Q: Which surface of the target, a DUF4145 domain-containing protein from Pseudomonas, does this 72-residue minibinder cover?

Target: MEMDDLHPAASEFLSKHSSLFDKHFPPDLDDESMVLKAHLLLEAALRDFTSNLVAHPQHLDGARFRFTQVLSLAKALCPHDFGALNDLVWTCAKHLNDLRNTMAHELEPDPSKIAKQQKVIVDVVNARRRANNTAPTDLRGALAYLFGSTHALFETVLSRMEAKPSE

Starting binder: DDDDDDDFIEILFAIFLFLKYTLRYYPPDNEDIKEIKKLVSELPKAAGNSSKALFFYASLLAFLITIIKEKE

Predicted structure:
Amino acid sequence: MEMDDLHPAASEFLSKHSSLFDKHFPPDLDDESMVLKAHLLLEAALRDFTSNLVAHPQHLDGARFRFTQVLSLAKALCPHDFGALNDLVWTCAKHLNDLRNTMAHELEPDPSKIAKQQKVIVDVVNARRRANNTAPTDLRGALAYLFGSTHALFETVLSRMEAKPSE
Amino acid sequence: DDDDDDDFIEILFAIFLFLKYTLRYYPPDNEDIKEIKKLVSELPKAAGNSSKALFFYASLLAFLITIIKEKE
């Protein structure tokens, strides 16, 4: 069956980011590596998402936006609000960035601060899992859940874009 | 559960693609929405066994929620 009607950007996003997650988020990462990889994976998704939503993405390349600026841009550009799904993605993205920054800026970060920052992410995900009658998960599961939710949200938004003119 | 994650994930991905194609071209009616809400409440717990399974479970759940929210 030839189903060529999907928006090409959505299909490319689905394929690329599923592959990146599979390759770079293996089950045996320690907590620090897990957070750093999750942050890189989420940043890549945010940059591709925003790049597909602007008319001239080449001008974003030169701006050298950091994670928080790209996150703010993604929130501003996103034309669809699915309620708690969007809130989960934006909230956890911010907390993941804060946690990564604590780990990156401190050689020996305070373990209680790290634990609290991890707990914020886990609690947001587990509140949503509880609402869907699903057992709670740990940090690794919460990050996987976050990226899966982000992947589906962004792909869905991209699949609903108006078709770009042919070149 | 210790079932083969690759087989389970392949099944989840096939369901995800099938629903995505079907619901894009055949918008769900109110009875279909009831069935989707029931599926959301009854999905297997196998998604809690590995990062890859949780990723695809979360993706399927989020997609179903976008369909439910769009109908509302």

A: A mostly helical face. The binder's third helix lies along target residues G141 to R160, and its first helix sits by the target's N-terminus. All structures and outcomes here are computed, not measured.

Q: Binder F55 packs against target F21, F147, G148 and H151. Is binding lost with F55K?

A: Yes, predicted binding declines sharply, and the model cannot place the binder reliably. Lysine probably brings an unpaired charge into a site suited to a ring.

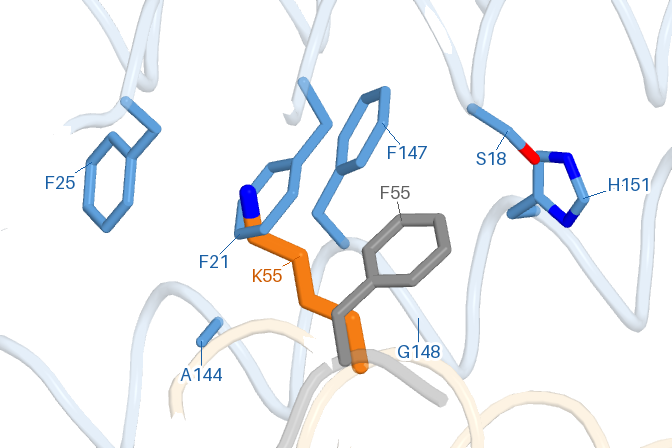
F55K overlaid on the earlier pose near F21, F147 and H151, with the old side chain gray, the new one orange and target residues blue. Each close-up shows one of several predicted models, with close polar atoms joined by dashes; the text counts only contacts that most of the models share.

Q: Binder A58 rests on target Y145 and G148, and T66 on F82 and T156. Evaluate A58H+T66D.

A: Predicted affinity falls steeply, with no dependable pose. Histidine may be too bulky, or aspartate too polar beside F82; either could be responsible.

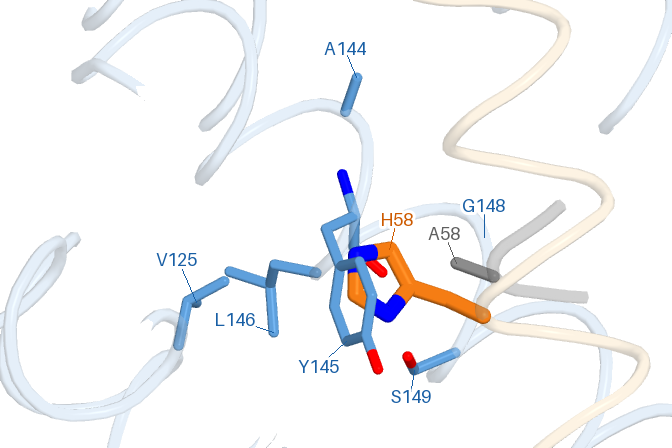
A58H overlaid on the earlier pose near target Y145, G148 and S149.

Q: Assume P44H+T66I, where P44 has no steady contact and T66 meets target F82 and T156. Is binding predicted to drop?

A: No, it's predicted to rise, and this variant becomes the running best. H44 hydrogen-bonds to target R129 and touches T134, while I66 adds target L85 to its contacts. Isoleucine plausibly suits that greasy patch, though either mutation could supply the gain.

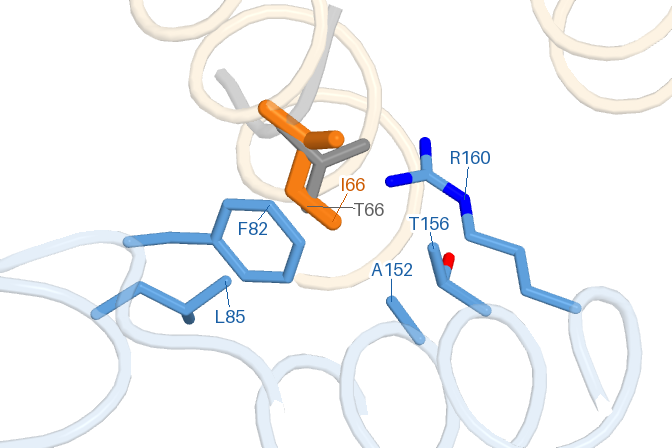
T66I among target F82, L85 and T156.

Q: Binder R24 now touches target L6 and forms a salt bridge with E155; A58 sits on Y145 and G148. Where does R24I+A58I stand against the running best?

A: Far behind in the prediction, with no trustworthy placement. Isoleucine cannot form the salt bridge, and at 58 it may crowd the target helix.

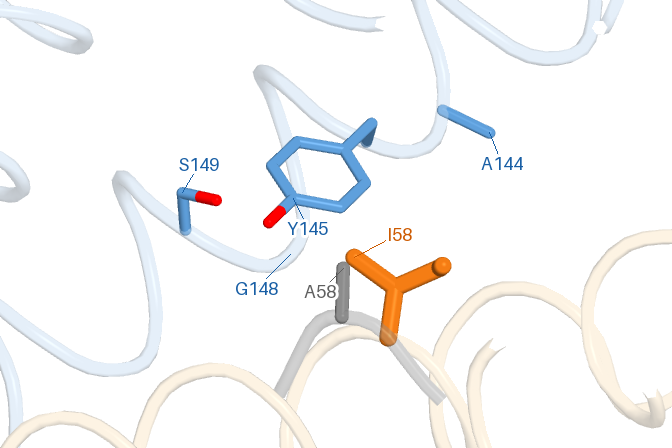
A58I beside target A144, Y145 and G148.

Q: Binder H44 contacts target R129 and T134, and L61 packs against N132. Would H44Q+L61H bind weaker or stronger?

A: Weaker, the model suggests. Q44 hydrogen-bonds to target T134 and H61 to Y145. These bonds may not repay the lost R129 bond and N132 packing.

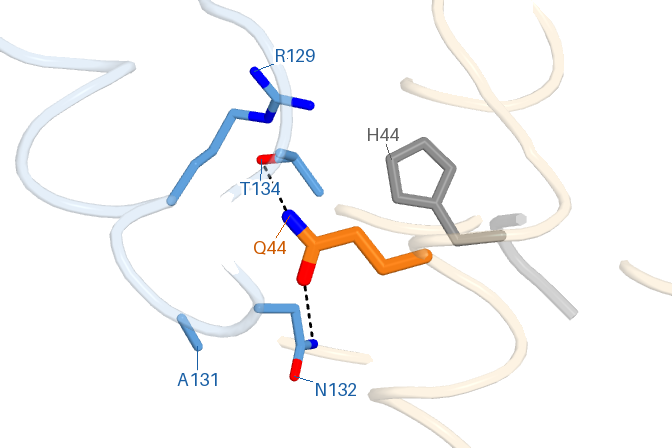
H44Q near target R129 and T134.

Q: Binder Y25 leans on target M3. Is binding lost with Y25F?

A: No, it's predicted to be preserved, and the running best stands. F25 touches target E2 instead, so the hydroxyl seems dispensable.

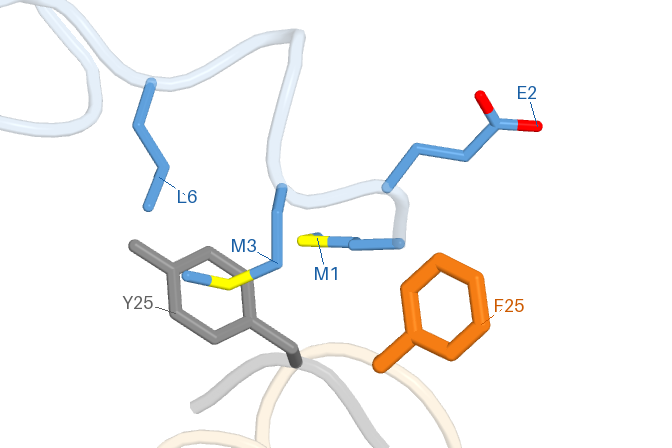
Y25F beside target M1, E2, M3 and L6.

Q: Binder K52 only grazes target D22, and L61 lies against N132. Evaluate K52R+L61K.

A: There is no discernible effect on predicted affinity, so neither is kept. R52 forms a salt bridge with target D22, and K61 hydrogen-bonds to the backbone of R128. Such bonds may gain little over those with water.

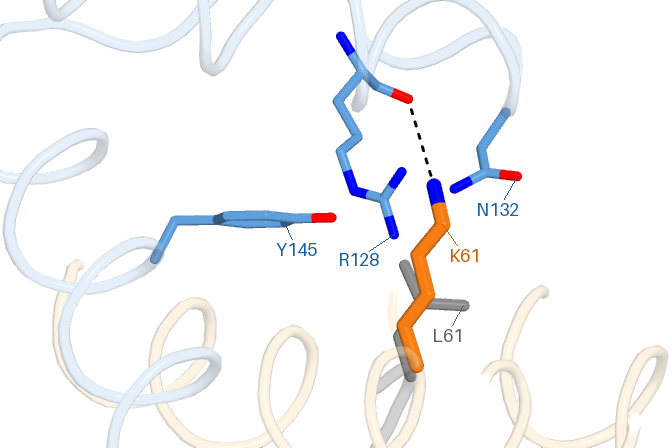
L61K near target R128, N132 and Y145.

Q: Assume K20L, where the lysine just brushes target L14 and E155. Is binding predicted to drop?

A: Yes, heavily. Leucine brushes the same residues, so the contacts don't explain it. Lysine pairs with target E155 in the starting design, and its charge may matter even without close contact.

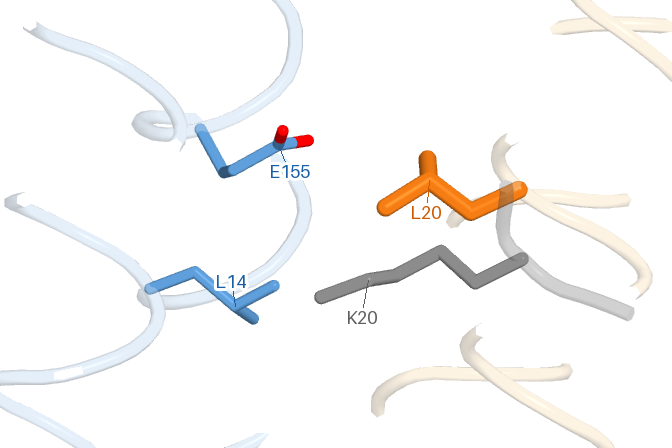
K20L near target L14 and E155, with the old binder overlaid on the new pose.

Q: Binder S41 has no steady contact, while F55 sits among target F21, A144, F147, G148 and H151. Where does S41R+F55W stand?

A: Ahead in predicted binding, making it the running best. R41 packs against target N133 and T134. W55 extends to target L14 and S18 and hydrogen-bonds to H151. The larger ring probably fills the pocket better, though R41 may contribute too.

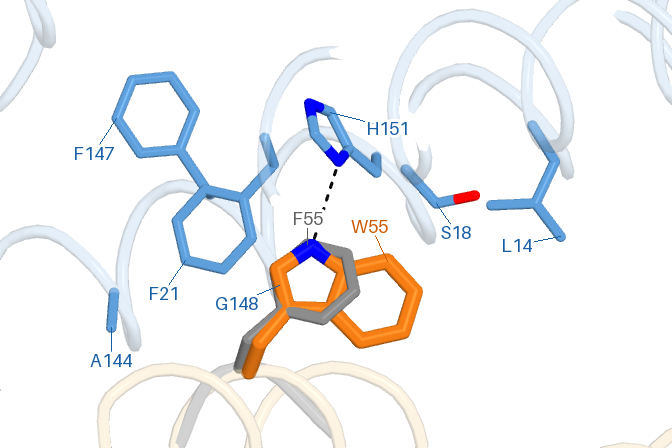
F55W among target L14, S18, F21, F147 and H151.

Q: Binder K37 makes no lasting contact, and K69 lies on target F82. Would K37A+K69P bind weaker or stronger?

A: Much weaker, by prediction. Neither new residue holds a target contact, and binder R41 loses its packing. Proline, lacking a backbone NH, may disrupt the third helix, but K37A could share the blame.

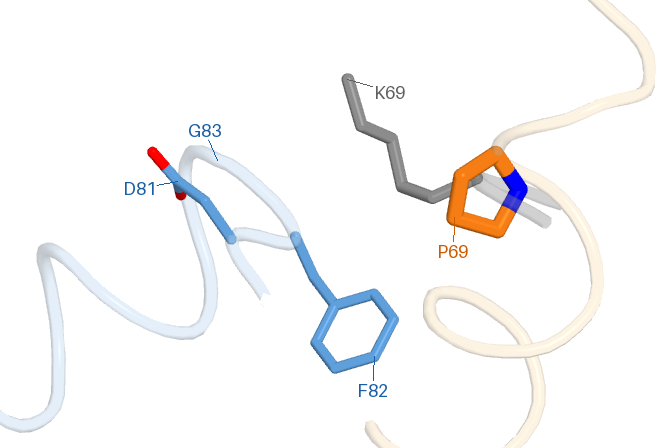
K69P near target D81, F82 and G83.

Q: Binder W55 spans the target pocket from L14 and S18 to F147 and H151. Is binding lost with W55E?

A: Yes, the computed decline is large. Glutamate still hydrogen-bonds to target H151 but leaves L14 and S18. As with lysine, burying a charge in place of a ring is probably costly.

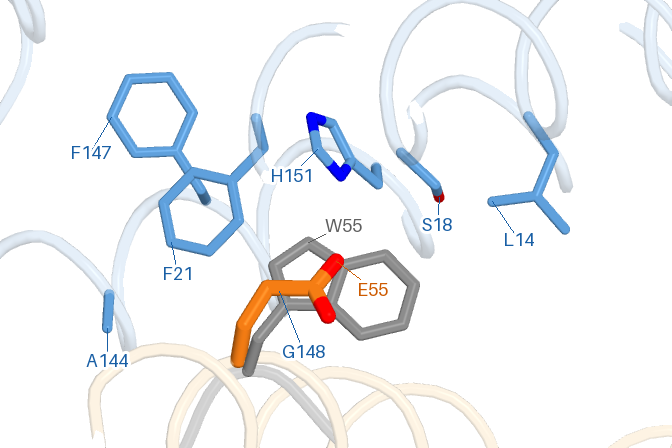
W55E near target F21, F147 and H151.

Q: Binder S59 touches target G148 and hydrogen-bonds to its backbone. Evaluate S59Q.

A: Predicted affinity increases, and Q59 joins the running best. Glutamine keeps that bond and also packs against target A152, so its extra reach is the likely benefit.

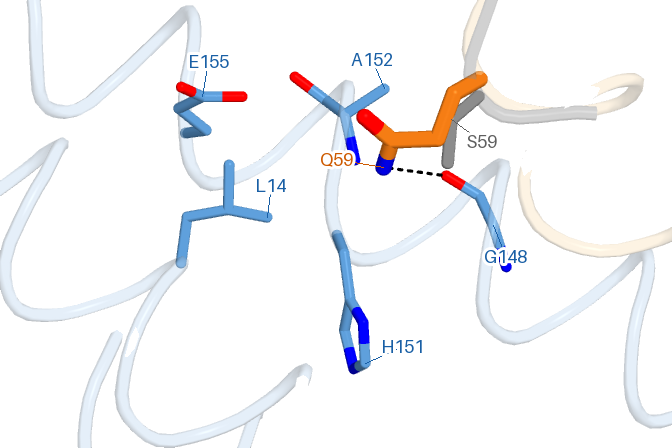
S59Q beside target G148 and A152.

Q: Binder S51 touches target F21 and hydrogen-bonds to R140, and W55 occupies the pocket. Assume S51E+W55Y. Is binding predicted to drop?

A: Yes, by a wide margin. E51 touches target P27 and R140 without the hydrogen bond, Y55 misses L14, and binder R24 loses its salt bridge. This variant alone cannot apportion the loss.

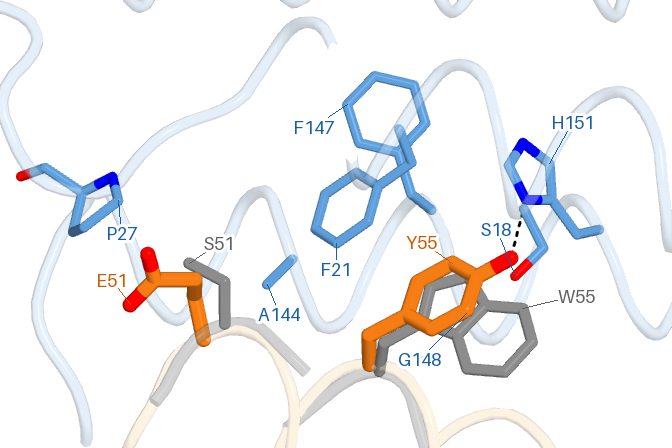
W55Y and S51E near target F21, P27, F147 and H151.

Q: Binder F16 has no steady target contact, while W55 reaches target L14 and bonds to H151. Where does F16R+W55Y stand?

A: Far behind, according to the model. R16 skims target L14 and S18, and Y55 hydrogen-bonds to S18 and H151. The binder loses its hydrogen bonds to R140 and its R24 salt bridge. Arginine might disturb the binder's own packing.

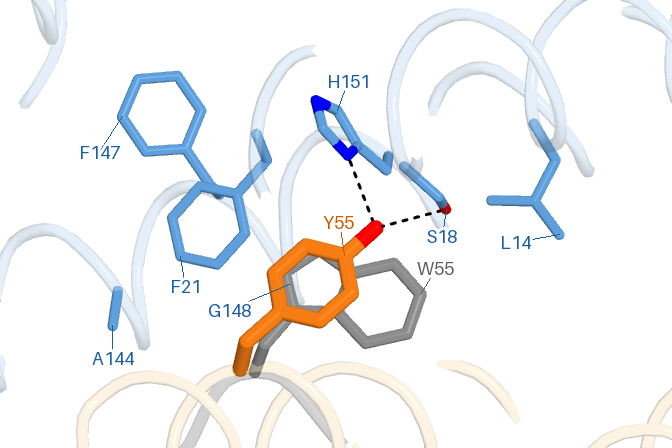
W55Y near target L14, S18 and H151.

Q: Would W55Y alone, replacing the ring between target L14, F21 and F147, bind weaker or stronger?

A: Weaker, the prediction says. Tyrosine hydrogen-bonds to target S18 and H151 but misses L14, so filling the pocket seems to count for more than an added bond. The loss is smaller than in either pairing, suggesting S51E and F16R each add a cost.

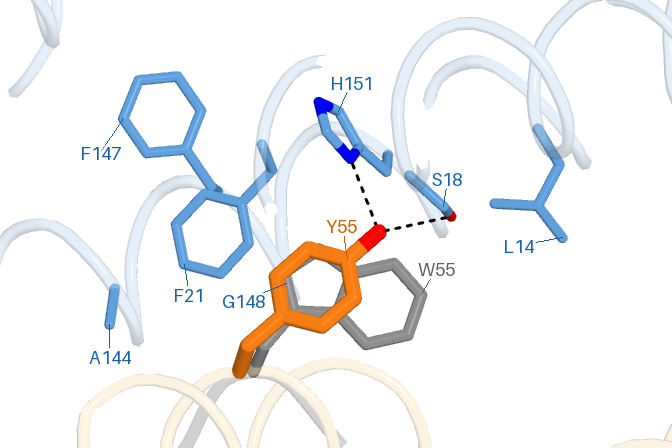
W55Y among target S18, F21, F147 and H151.

Q: Binder R24 touches target L6 and pairs with E155. Is binding lost with R24W?

A: Yes, predicted binding declines steeply. Tryptophan keeps target L6 but gives up E155, and binder contacts with T134, R140 and G148 also slip. The missing charge is a likely cause, consistent with R24I+A58I.

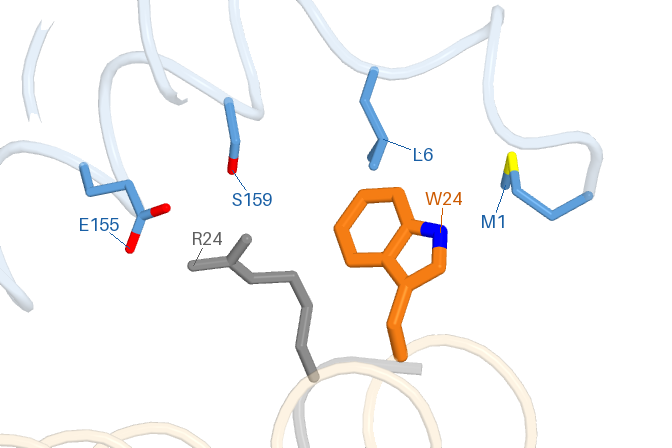
R24W near target L6 and E155.

Q: Which design is best overall?

A: The one carrying S41R+P44H+F55W+S59Q+T66I. Its modelled interface is confident, and it is predicted to bind far better than the start.

Final binder: DDDDDDDFIEILFAIFLFLKYTLRYYPPDNEDIKEIKKLVRELHKAAGNSSKALWFYAQLLAFLIIIIKEKE

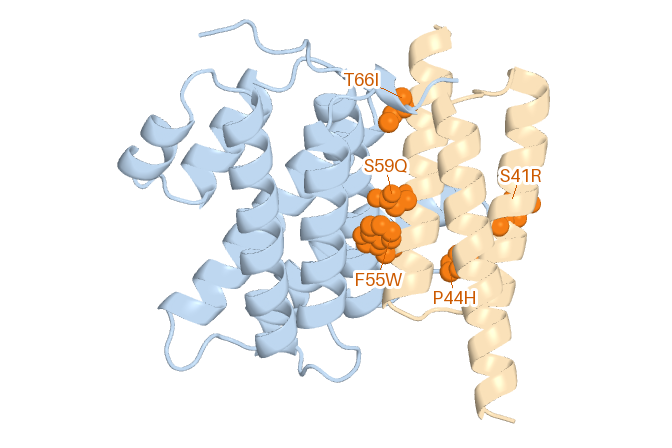
The final complex, with the target pale blue, the binder pale orange and side chains that differ from the start as orange spheres.

Q: What does this target want from a binder?

A: The predictions favor a large aromatic at binder position 55, with tryptophan filling the pocket lined by target L14, F21, F147 and H151. They favor glutamine at 59, reaching target G148 and A152, and positive side chains at 20 and 24, near E155. With less certainty, since these changed only in pairs, they favor a small residue at 58, isoleucine at 66 against target F82 and L85, and R41 and H44 along target R129 to T134.

They argue against charge or tyrosine at 55 and hydrophobic replacements at 20 or 24. More tentatively, avoid bulk at 58, acids at 51 or 66, arginine at 16 and proline at 69.